Designing a minibinder for the ribonuclease P protein component of Parvularcula

The problem at this site is charge mixed with grease. The target, the ribonuclease P protein component from Parvularcula, helps an RNA enzyme process transfer RNA precursors, and its surface is rich in arginine and lysine. Set among these charges are nonpolar patches, including Phe12, Leu13 and Leu82. A binder must answer the positive charge without leaving the greasy patches uncovered.

Target sequence: MALARLRRRSDFLALRHGKRASRRAFLLQALPNGTDEVRIGFTVTKKLGNAVMRNRIKRRLRAAAAAVFPEHAAPGHDYNLLARPHAATLSFPALLDDLRSALVEAGGSIPPR

Starting binder, 65 residues: DDDEEYNGLTPEEDEAVSAAVDAMKGDPEGRERFLRYMSTMSPETFDYFSQFAIALYEAYEEEQQ

Here is the predicted structure of the unmutated complex.
Amino acid sequence: MALARLRRRSDFLALRHGKRASRRAFLLQALPNGTDEVRIGFTVTKKLGNAVMRNRIKRRLRAAAAAVFPEHAAPGHDYNLLARPHAATLSFPALLDDLRSALVEAGGSIPPR
Amino acid sequence: DDDEEYNGLTPEEDEAVSAAVDAMKGDPEGRERFLRYMSTMSPETFDYFSQFAIALYEAYEEEQQ
Repeated sequence: MALARLRRRSDFLALRHGKRASRRAFLLQALPNGTDEVRIGFTVTKKLGNAVMRNRIKRRLRAAAAAVFPEHAAPGHDYNLLARPHAATLSFPALLDDLRSALVEAGGSIPPR
Repeated sequence: DDDEEYNGLTPEEDEAVSAAVDAMKGDPEGRERFLRYMSTMSPETFDYFSQFAIALYEAYEEEQQ
């Protein structure tokens, strides 16, 4: 399974039709893409802060995805993480836990009962 | 090239998200900016953009506690 980046606006637009899971630090969107790849995008809007803050948020979300997606993302799915304000300050262990549970909610893993 | 820095929003859409959040918080200037952006949006763009604005607004609501 390869982990790649979403690059095209049309791929981001398609995610509006997918599953969603909201957490303190992000909204996760997920949609099957008809390939073998897992692709991920990161949306960090200017509303969240200045360039230093937005770069911090991007780095934290990318690190969390790198740690969690290889084991928990569903093959052949596109994902996007829309950053929310807590993305800058939530502890990294909590960010990882939230991402893992969000992937379960959006169909990335089957939760135990 | 295409995989550098693209975040899923055009610069205009990013501004529209900010305006929408401000409008939902009751800012009259935010409302005016948002209405201007809306006048040029396709229905597909509006649907896409509104998910992001709502997610950010919900975070604002949580801060009101």

Three parts of the binder faced the target: a loop (residues 1 to 9), the first helix (residues 13 to 25) and the third helix (residues 44 to 63). The verdicts on binding all derive from a predicted interface score, and the structures are models too; nothing was measured. Each trial changed three residues of the reference, the best design so far.

The first trial put glutamate in place of Asp2, glycine in place of Ala59 and phenylalanine in place of Tyr60. Asp2 and Tyr60 had no steady contact, while Ala59 rested on the target's Arg84 and Pro85. The result was a predicted gain, and all three mutations entered the reference. Phe60 now lay against the target's Lys47 and Pro85, while Gly59 kept only a light touch. Losing the tyrosine hydroxyl may suit this nonpolar contact, though the trial cannot separate the three mutations.

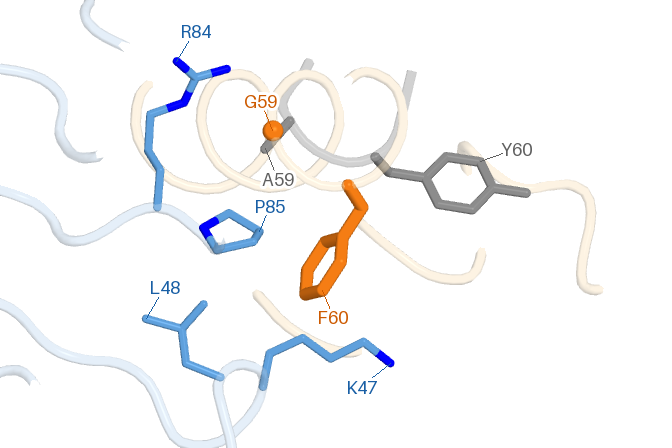
Glycine in place of Ala59 and phenylalanine in place of Tyr60, near the target's Lys47, Leu48, Arg84 and Pro85; old side chains are gray, new ones orange and target residues blue. Throughout, dashed lines are the polar contacts of just the one model drawn; the text goes by what most predictions agree on, which may be fewer bonds.

The second trial placed tyrosine at Ser18, lysine at Val21 and valine at Tyr48. Ser18 grazed the target's Lys47, Val21 packed against that same lysine, and Tyr48 covered Phe12, Leu13 and Arg16. Predicted binding was greatly reduced, and the reference stood. The model gave no trustworthy placement, so no new contacts can be read. One likely problem is that Lys21 would bring positive charge toward the target's Lys47.

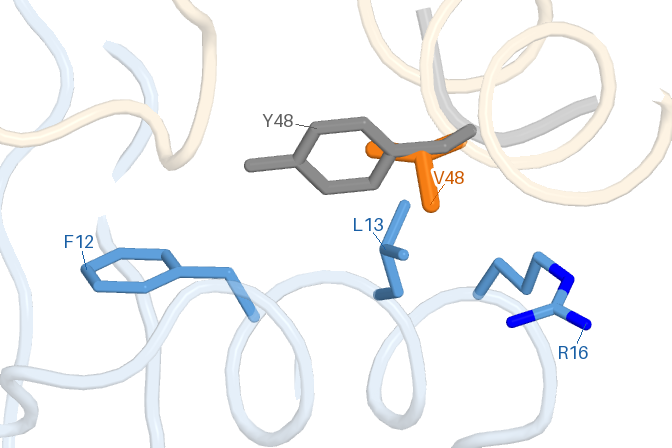
Valine in place of Tyr48, laid onto the earlier pose, near the target's Phe12, Leu13 and Arg16.

The third trial set aspartate in place of Asn7, glycine in place of Gln51 and tyrosine in place of Gly59. Asn7 made a backbone hydrogen bond to the target's Thr43. Gln51 hydrogen-bonded to Gln29 and to the backbone of Arg16, and also covered Arg16 and Arg20. The combination was computed to be strongly unfavorable, so it was dropped. Asp7 kept its bond and Tyr59 reached Pro85 and His86, but Gly51 touched nothing steadily, and binder Glu62 lost its salt bridge with Arg84. Glycine has no side chain to replace what Gln51 did, which probably hurt.

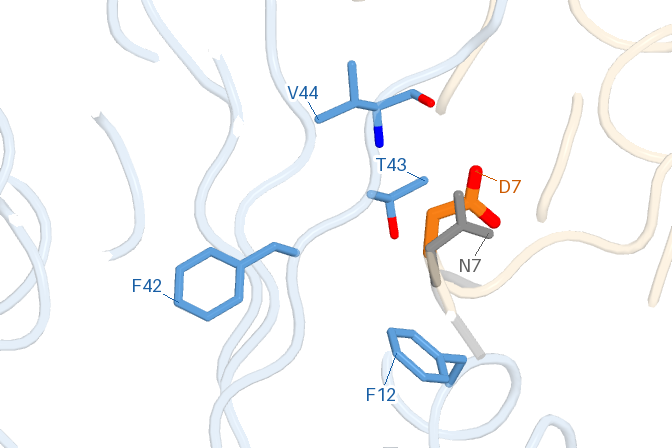
Aspartate in place of Asn7, near the target's Phe12, Phe42, Thr43 and Val44.

The fourth trial brought tyrosine in place of Glu5, aspartate in place of Glu13 and methionine in place of Tyr48. Glu5 only brushed the target's Arg7, Glu13 formed a salt bridge with Arg9, and Tyr48 covered Phe12, Leu13 and Arg16. The new design was far superior by the score and became the reference. Asp13 kept the salt bridge, and Met48 held its old contacts while adding Gln29. Methionine's flexible, nonpolar chain plausibly suits this patch, but the gain belongs to the set.

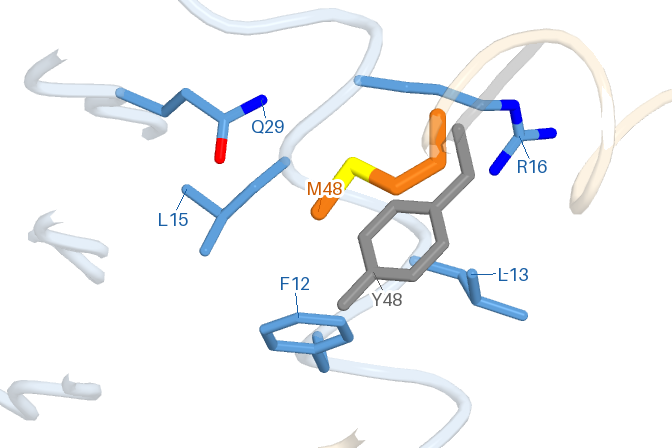
Methionine in place of Tyr48, near the target's Phe12, Leu13, Leu15, Arg16 and Gln29.

The fifth trial tested tryptophan in place of Gly8, tryptophan in place of Val21 and isoleucine in place of Glu63. Gly8 made a backbone hydrogen bond to the target's Arg9, Val21 packed against Lys47, and Glu63 lay on Pro85. This was a large predicted loss, and nothing was carried forward. The binder could not be placed reliably. Two bulky tryptophans may simply have been too large for their positions.

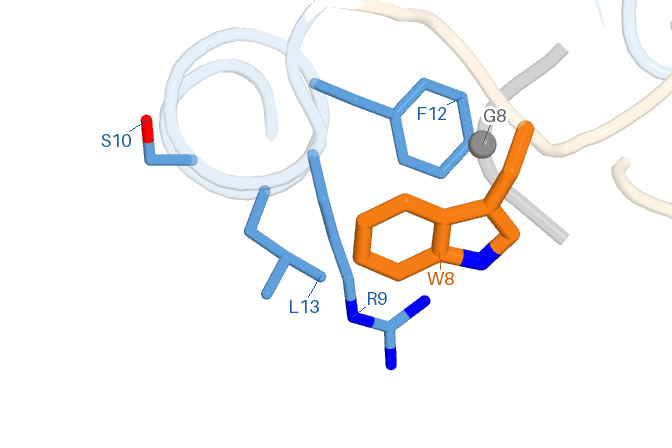
Tryptophan in place of Gly8, laid onto the earlier pose, near the target's Arg9, Ser10, Phe12 and Leu13.

The sixth trial returned to Gly8, now with aspartate, alongside glutamine in place of Asp13 and tyrosine in place of Ser18. Gly8 and Asp13 both engaged the target's Arg9, by backbone hydrogen bond and salt bridge respectively, while Ser18 grazed Lys47. The set was predicted to be highly deleterious and was rejected, again without a dependable pose. Neutral glutamine cannot form the salt bridge that Asp13 made, a plausible part of the loss.

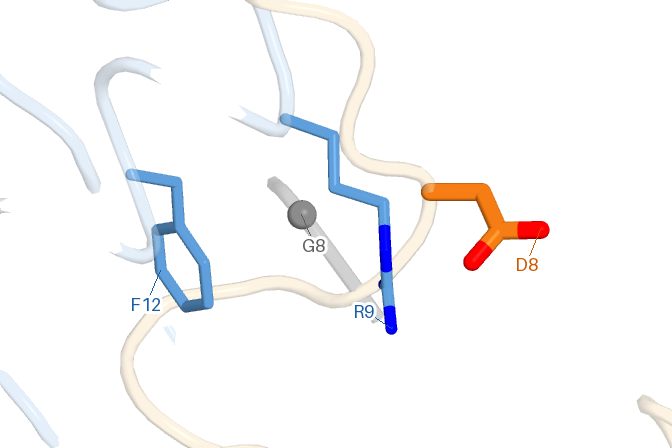
Aspartate in place of Gly8, laid onto the earlier pose, near the target's Arg9 and Phe12.

The seventh trial used alanine in place of Lys25, methionine in place of Phe60 and isoleucine in place of Glu63. Lys25 had no steady partner; Phe60 lay on the target's Lys47 and Pro85, and Glu63 on Pro85. By the score the variant was far inferior, and the reference was kept. With no firm placement, the cause stays open, though methionine does lack the flat aromatic ring that Phe60 offered.

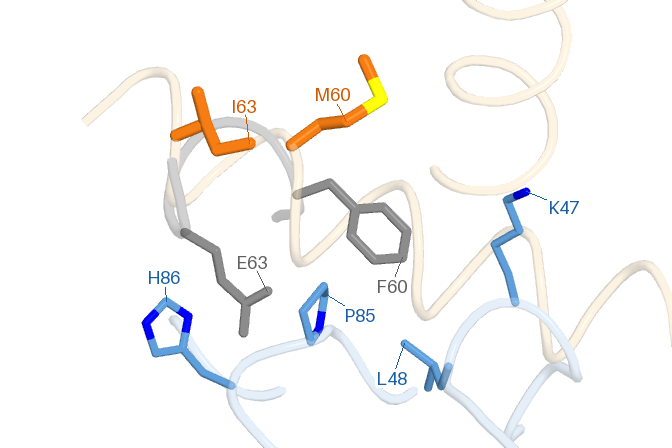
Methionine in place of Phe60 and isoleucine in place of Glu63, laid onto the earlier pose, near the target's Lys47, Leu48, Pro85 and His86.

The eighth trial introduced methionine in place of Asn7 and tyrosine in place of both Gln51 and Ala55. Asn7 now hydrogen-bonded to the backbone of the target's Phe42. Gln51 bonded to Arg20, Gln29 and the backbone of Arg16, while Ala55 packed on Leu27 and made a backbone hydrogen bond to Arg84. Predicted binding fell sharply, and the reference did not change. No pose could be trusted; tyrosine is much larger than alanine and may have crowded position 55.

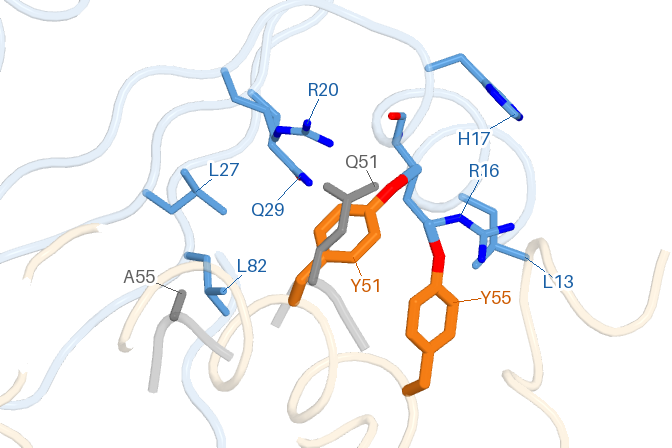
Tyrosine in place of Gln51 and of Ala55, near the target's Leu13, Arg16, His17, Arg20, Leu27, Gln29 and Leu82.

The ninth trial lengthened three acids, with glutamate in place of Asp3, Asp13 and Asp14. Asp3 brushed the target's Arg5 and Arg62, Asp13 held Arg9, and Asp14 packed on Thr45 and Lys46 and hydrogen-bonded to the backbone of Lys46. The change was computed to be very unfavorable, and the aspartates stayed. Yet the contacts of Glu13 and Glu14 matched the old ones, so the contacts do not explain the size of the loss.

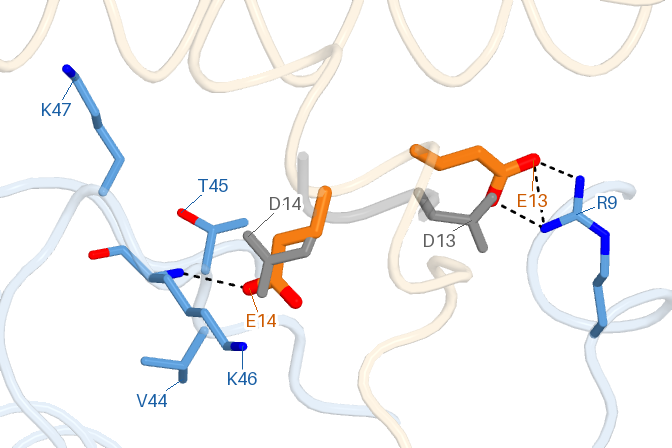
Glutamate in place of Asp13 and Asp14, near the target's Arg9, Val44, Thr45, Lys46 and Lys47.

The tenth trial placed phenylalanine at Glu4, asparagine at Thr45 and methionine at Glu63. Glu4 grazed the target's Lys58, Thr45 grazed Arg9 and Leu13, and Glu63 lay on Pro85. A severe predicted loss followed, and the reference held. The pose was unreliable. Removing two negative charges beside such a positive target may have contributed.

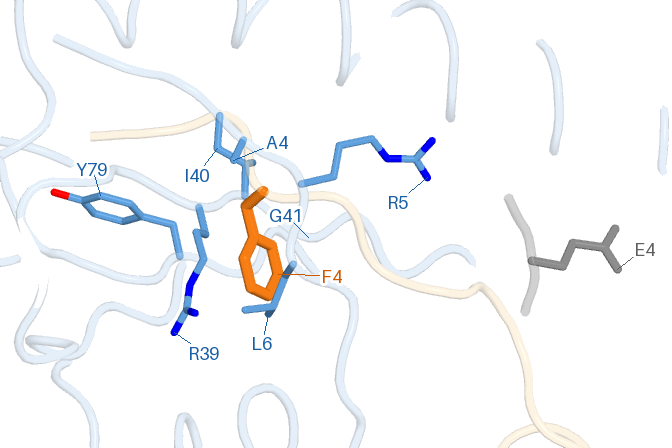
Phenylalanine in place of Glu4, laid onto the earlier pose, near the target's Ala4, Arg5, Leu6, Arg39, Ile40, Gly41 and Tyr79.

The eleventh trial combined aspartate in place of Asn7, valine in place of Asp14 and phenylalanine in place of Gln51. Asn7 bonded to the backbone of the target's Phe42, Asp14 to that of Lys46, and Gln51 to Arg16, Arg20 and Gln29. The trio scored far below the reference and was discarded. Asp7 gained a salt bridge with Arg5, but Val14 kept only Thr45 and Phe51 only Arg20. Nonpolar side chains could not replace the lost hydrogen bonds, a likely reason for the fall.

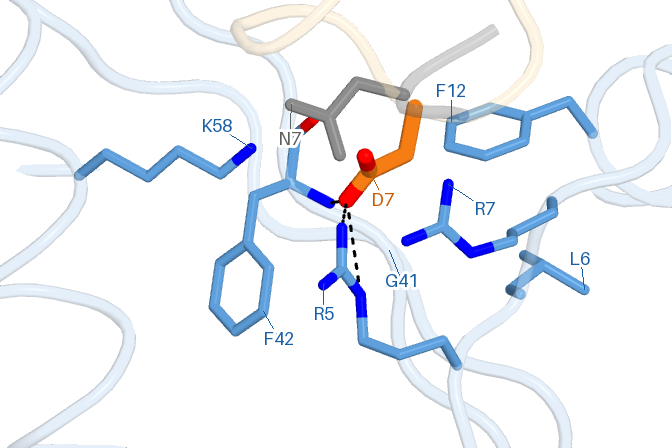
Aspartate in place of Asn7, near the target's Arg5, Leu6, Arg7, Phe12, Gly41, Phe42 and Lys58.

The twelfth trial put glutamate in place of Asp3, aspartate in place of Asn7 and threonine in place of Asp22. Asp3 brushed the target's Arg5 and Arg62, Asn7 bonded to the backbone of Phe42, and Asp22 formed a salt bridge with Lys47. Predicted binding was much worse, so the reference remained. No placement was firm. Uncharged threonine cannot keep the salt bridge, which may matter here.

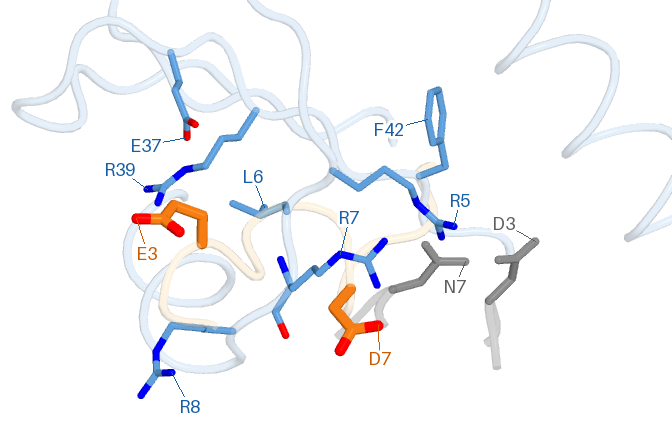
Aspartate in place of Asn7 and glutamate in place of Asp3, laid onto the earlier pose, near the target's Arg5, Leu6, Arg7, Arg8, Glu37, Arg39 and Phe42.

The thirteenth trial offered phenylalanine in place of Leu9 and glutamate in place of both Thr45 and Asp47. Leu9 packed on the target's Thr43, Thr45 grazed Arg9 and Leu13, and Asp47 formed a salt bridge with Arg16. The set was predicted to be beneficial, and it became the reference. Phe9 covered Phe12, Thr43 and Thr45; Glu45 gained a salt bridge with Arg9; Glu47 kept the one with Arg16. Added aromatic surface and negative charge both fit this site, though their shares are unknown.

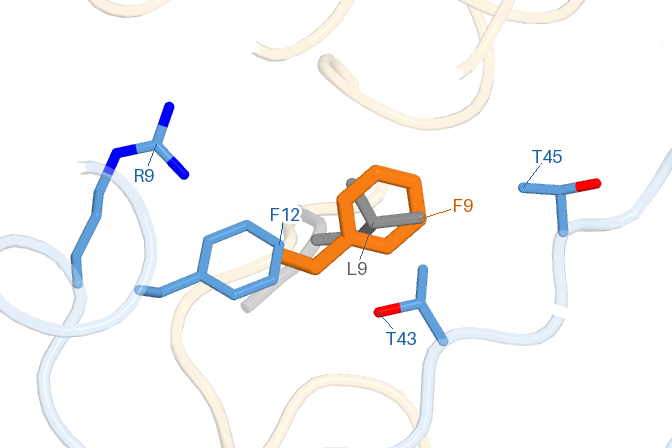
Phenylalanine in place of Leu9, near the target's Arg9, Phe12, Thr43 and Thr45.

The fourteenth trial set glutamate in place of Tyr6, aspartate in place of Glu15 and lysine in place of Arg33. Tyr6 lightly touched the target's Arg5, Phe42 and Arg62; Glu15 and Arg33, the latter in the second helix, had no steady contact. Predicted binding was essentially unchanged, and the reference stayed as it was. Glu6 formed salt bridges with Arg5 and Arg62, and Asp15 one with Lys46. Exposed salt bridges often add little, because the charges must give up water.

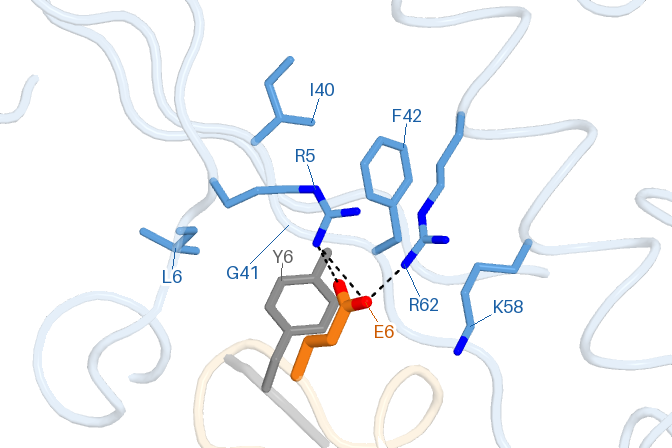
Glutamate in place of Tyr6, near the target's Arg5, Leu6, Ile40, Gly41, Phe42, Lys58 and Arg62.

The fifteenth trial tried tyrosine in place of Val17, aspartate in place of Ala55 and histidine in place of Glu62. Val17 grazed the target's Thr45, Ala55 packed on Leu27 and bonded to Arg84 through its backbone, and Glu62 formed a salt bridge with Arg84. The model foresaw a large loss, and none of the three was kept. The pose was again uncertain. Histidine lacks glutamate's negative charge, so the salt bridge would probably go.

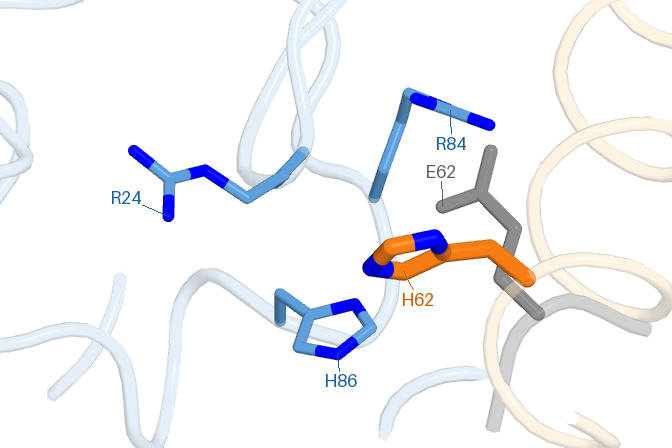
Histidine in place of Glu62, laid onto the earlier pose, near the target's Arg24, Arg84 and His86.

The sixteenth trial placed methionine at Asp1, isoleucine at Leu56 and methionine at Gly59. Asp1 was free of steady contact, Leu56 packed on the target's Thr45 and Leu48, and Gly59 only skimmed Arg84 and Pro85. The variant was predicted to be markedly deleterious and was set aside. Met59 covered Arg84, Pro85 and His86, but Phe60 lost Lys47 and Glu63 lost Pro85. The larger side chain at 59 may have disturbed its neighbors.

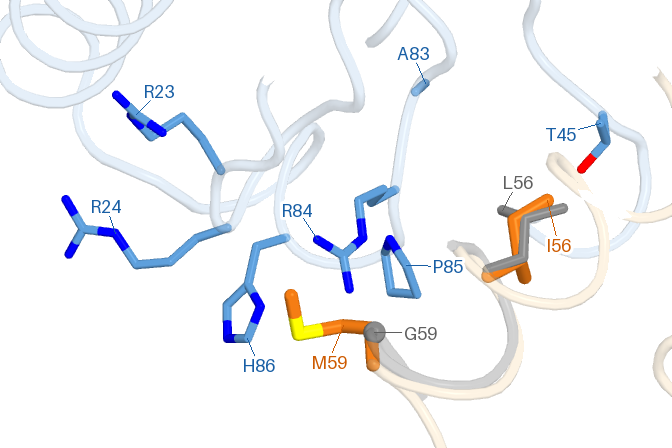
Isoleucine in place of Leu56 and methionine in place of Gly59, near the target's Arg23, Arg24, Thr45, Ala83, Arg84, Pro85 and His86.

The seventeenth trial swapped in tryptophan for Asp13, valine for Phe49 and alanine for Glu62. Asp13 and Glu62 held salt bridges with the target's Arg9 and Arg84, and Phe49 packed on Phe12. The outcome was a plain predicted loss, and the reference was retained. Trp13 covered Arg9, Phe12 and Leu13, but Val49 and Ala62 had no steady contact. Two salt bridges were gone, which probably outweighed the new packing.

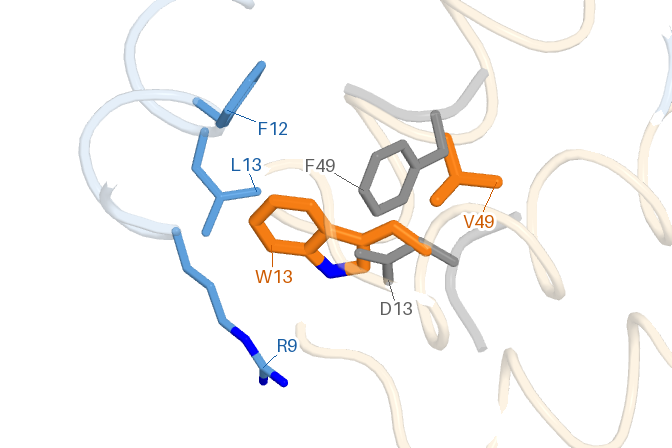
Tryptophan in place of Asp13 and valine in place of Phe49, near the target's Arg9, Phe12 and Leu13.

The best design overall was therefore the one from the thirteenth trial, predicted to be far better than the start.

Final binder: DEDEYYNGFTPEDDEAVSAAVDAMKGDPEGRERFLRYMSTMSPEEFEMFSQFAIALYEGFEEEQQ

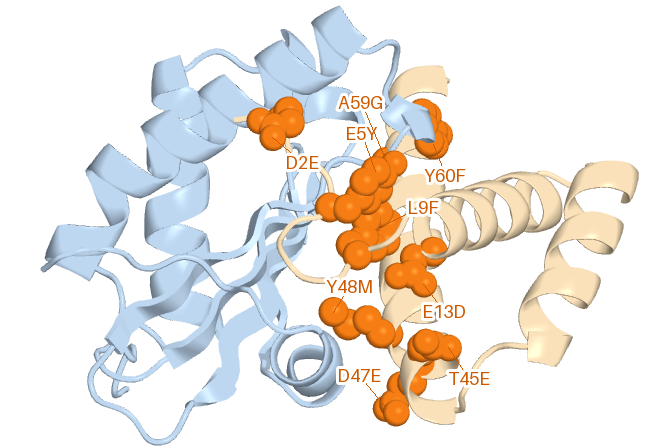
The whole final complex, with the target pale blue, the binder pale orange and the side chains that differ from the start as orange spheres.

What does this target want from a binder? The predictions favor negative charge facing its arginines and lysines: acids at 13 and 45 for Arg9, 47 for Arg16, 22 for Lys47 and 62 for Arg84. Every trial that removed the charge at 13, 22 or 62 lost, though always alongside other mutations. Aspartate at 13 looks preferable to glutamate, but no trial isolated it.

Between the charges, they favor nonpolar side chains: phenylalanine at 9, 49, 52 and 60, methionine at 48 and leucine at 56. Gln51 deserves protection for its hydrogen bonds, since glycine, tyrosine and phenylalanine there all came with large losses. Small residues look best at 8, 55 and 59, where every larger replacement appeared in a losing set. Asn7, Val21 and Glu63 are also safer left alone, although their own effects were never separated. The main things to avoid are positive charge near Lys47, bulk at the small positions, and the assumption that a new contact means better binding.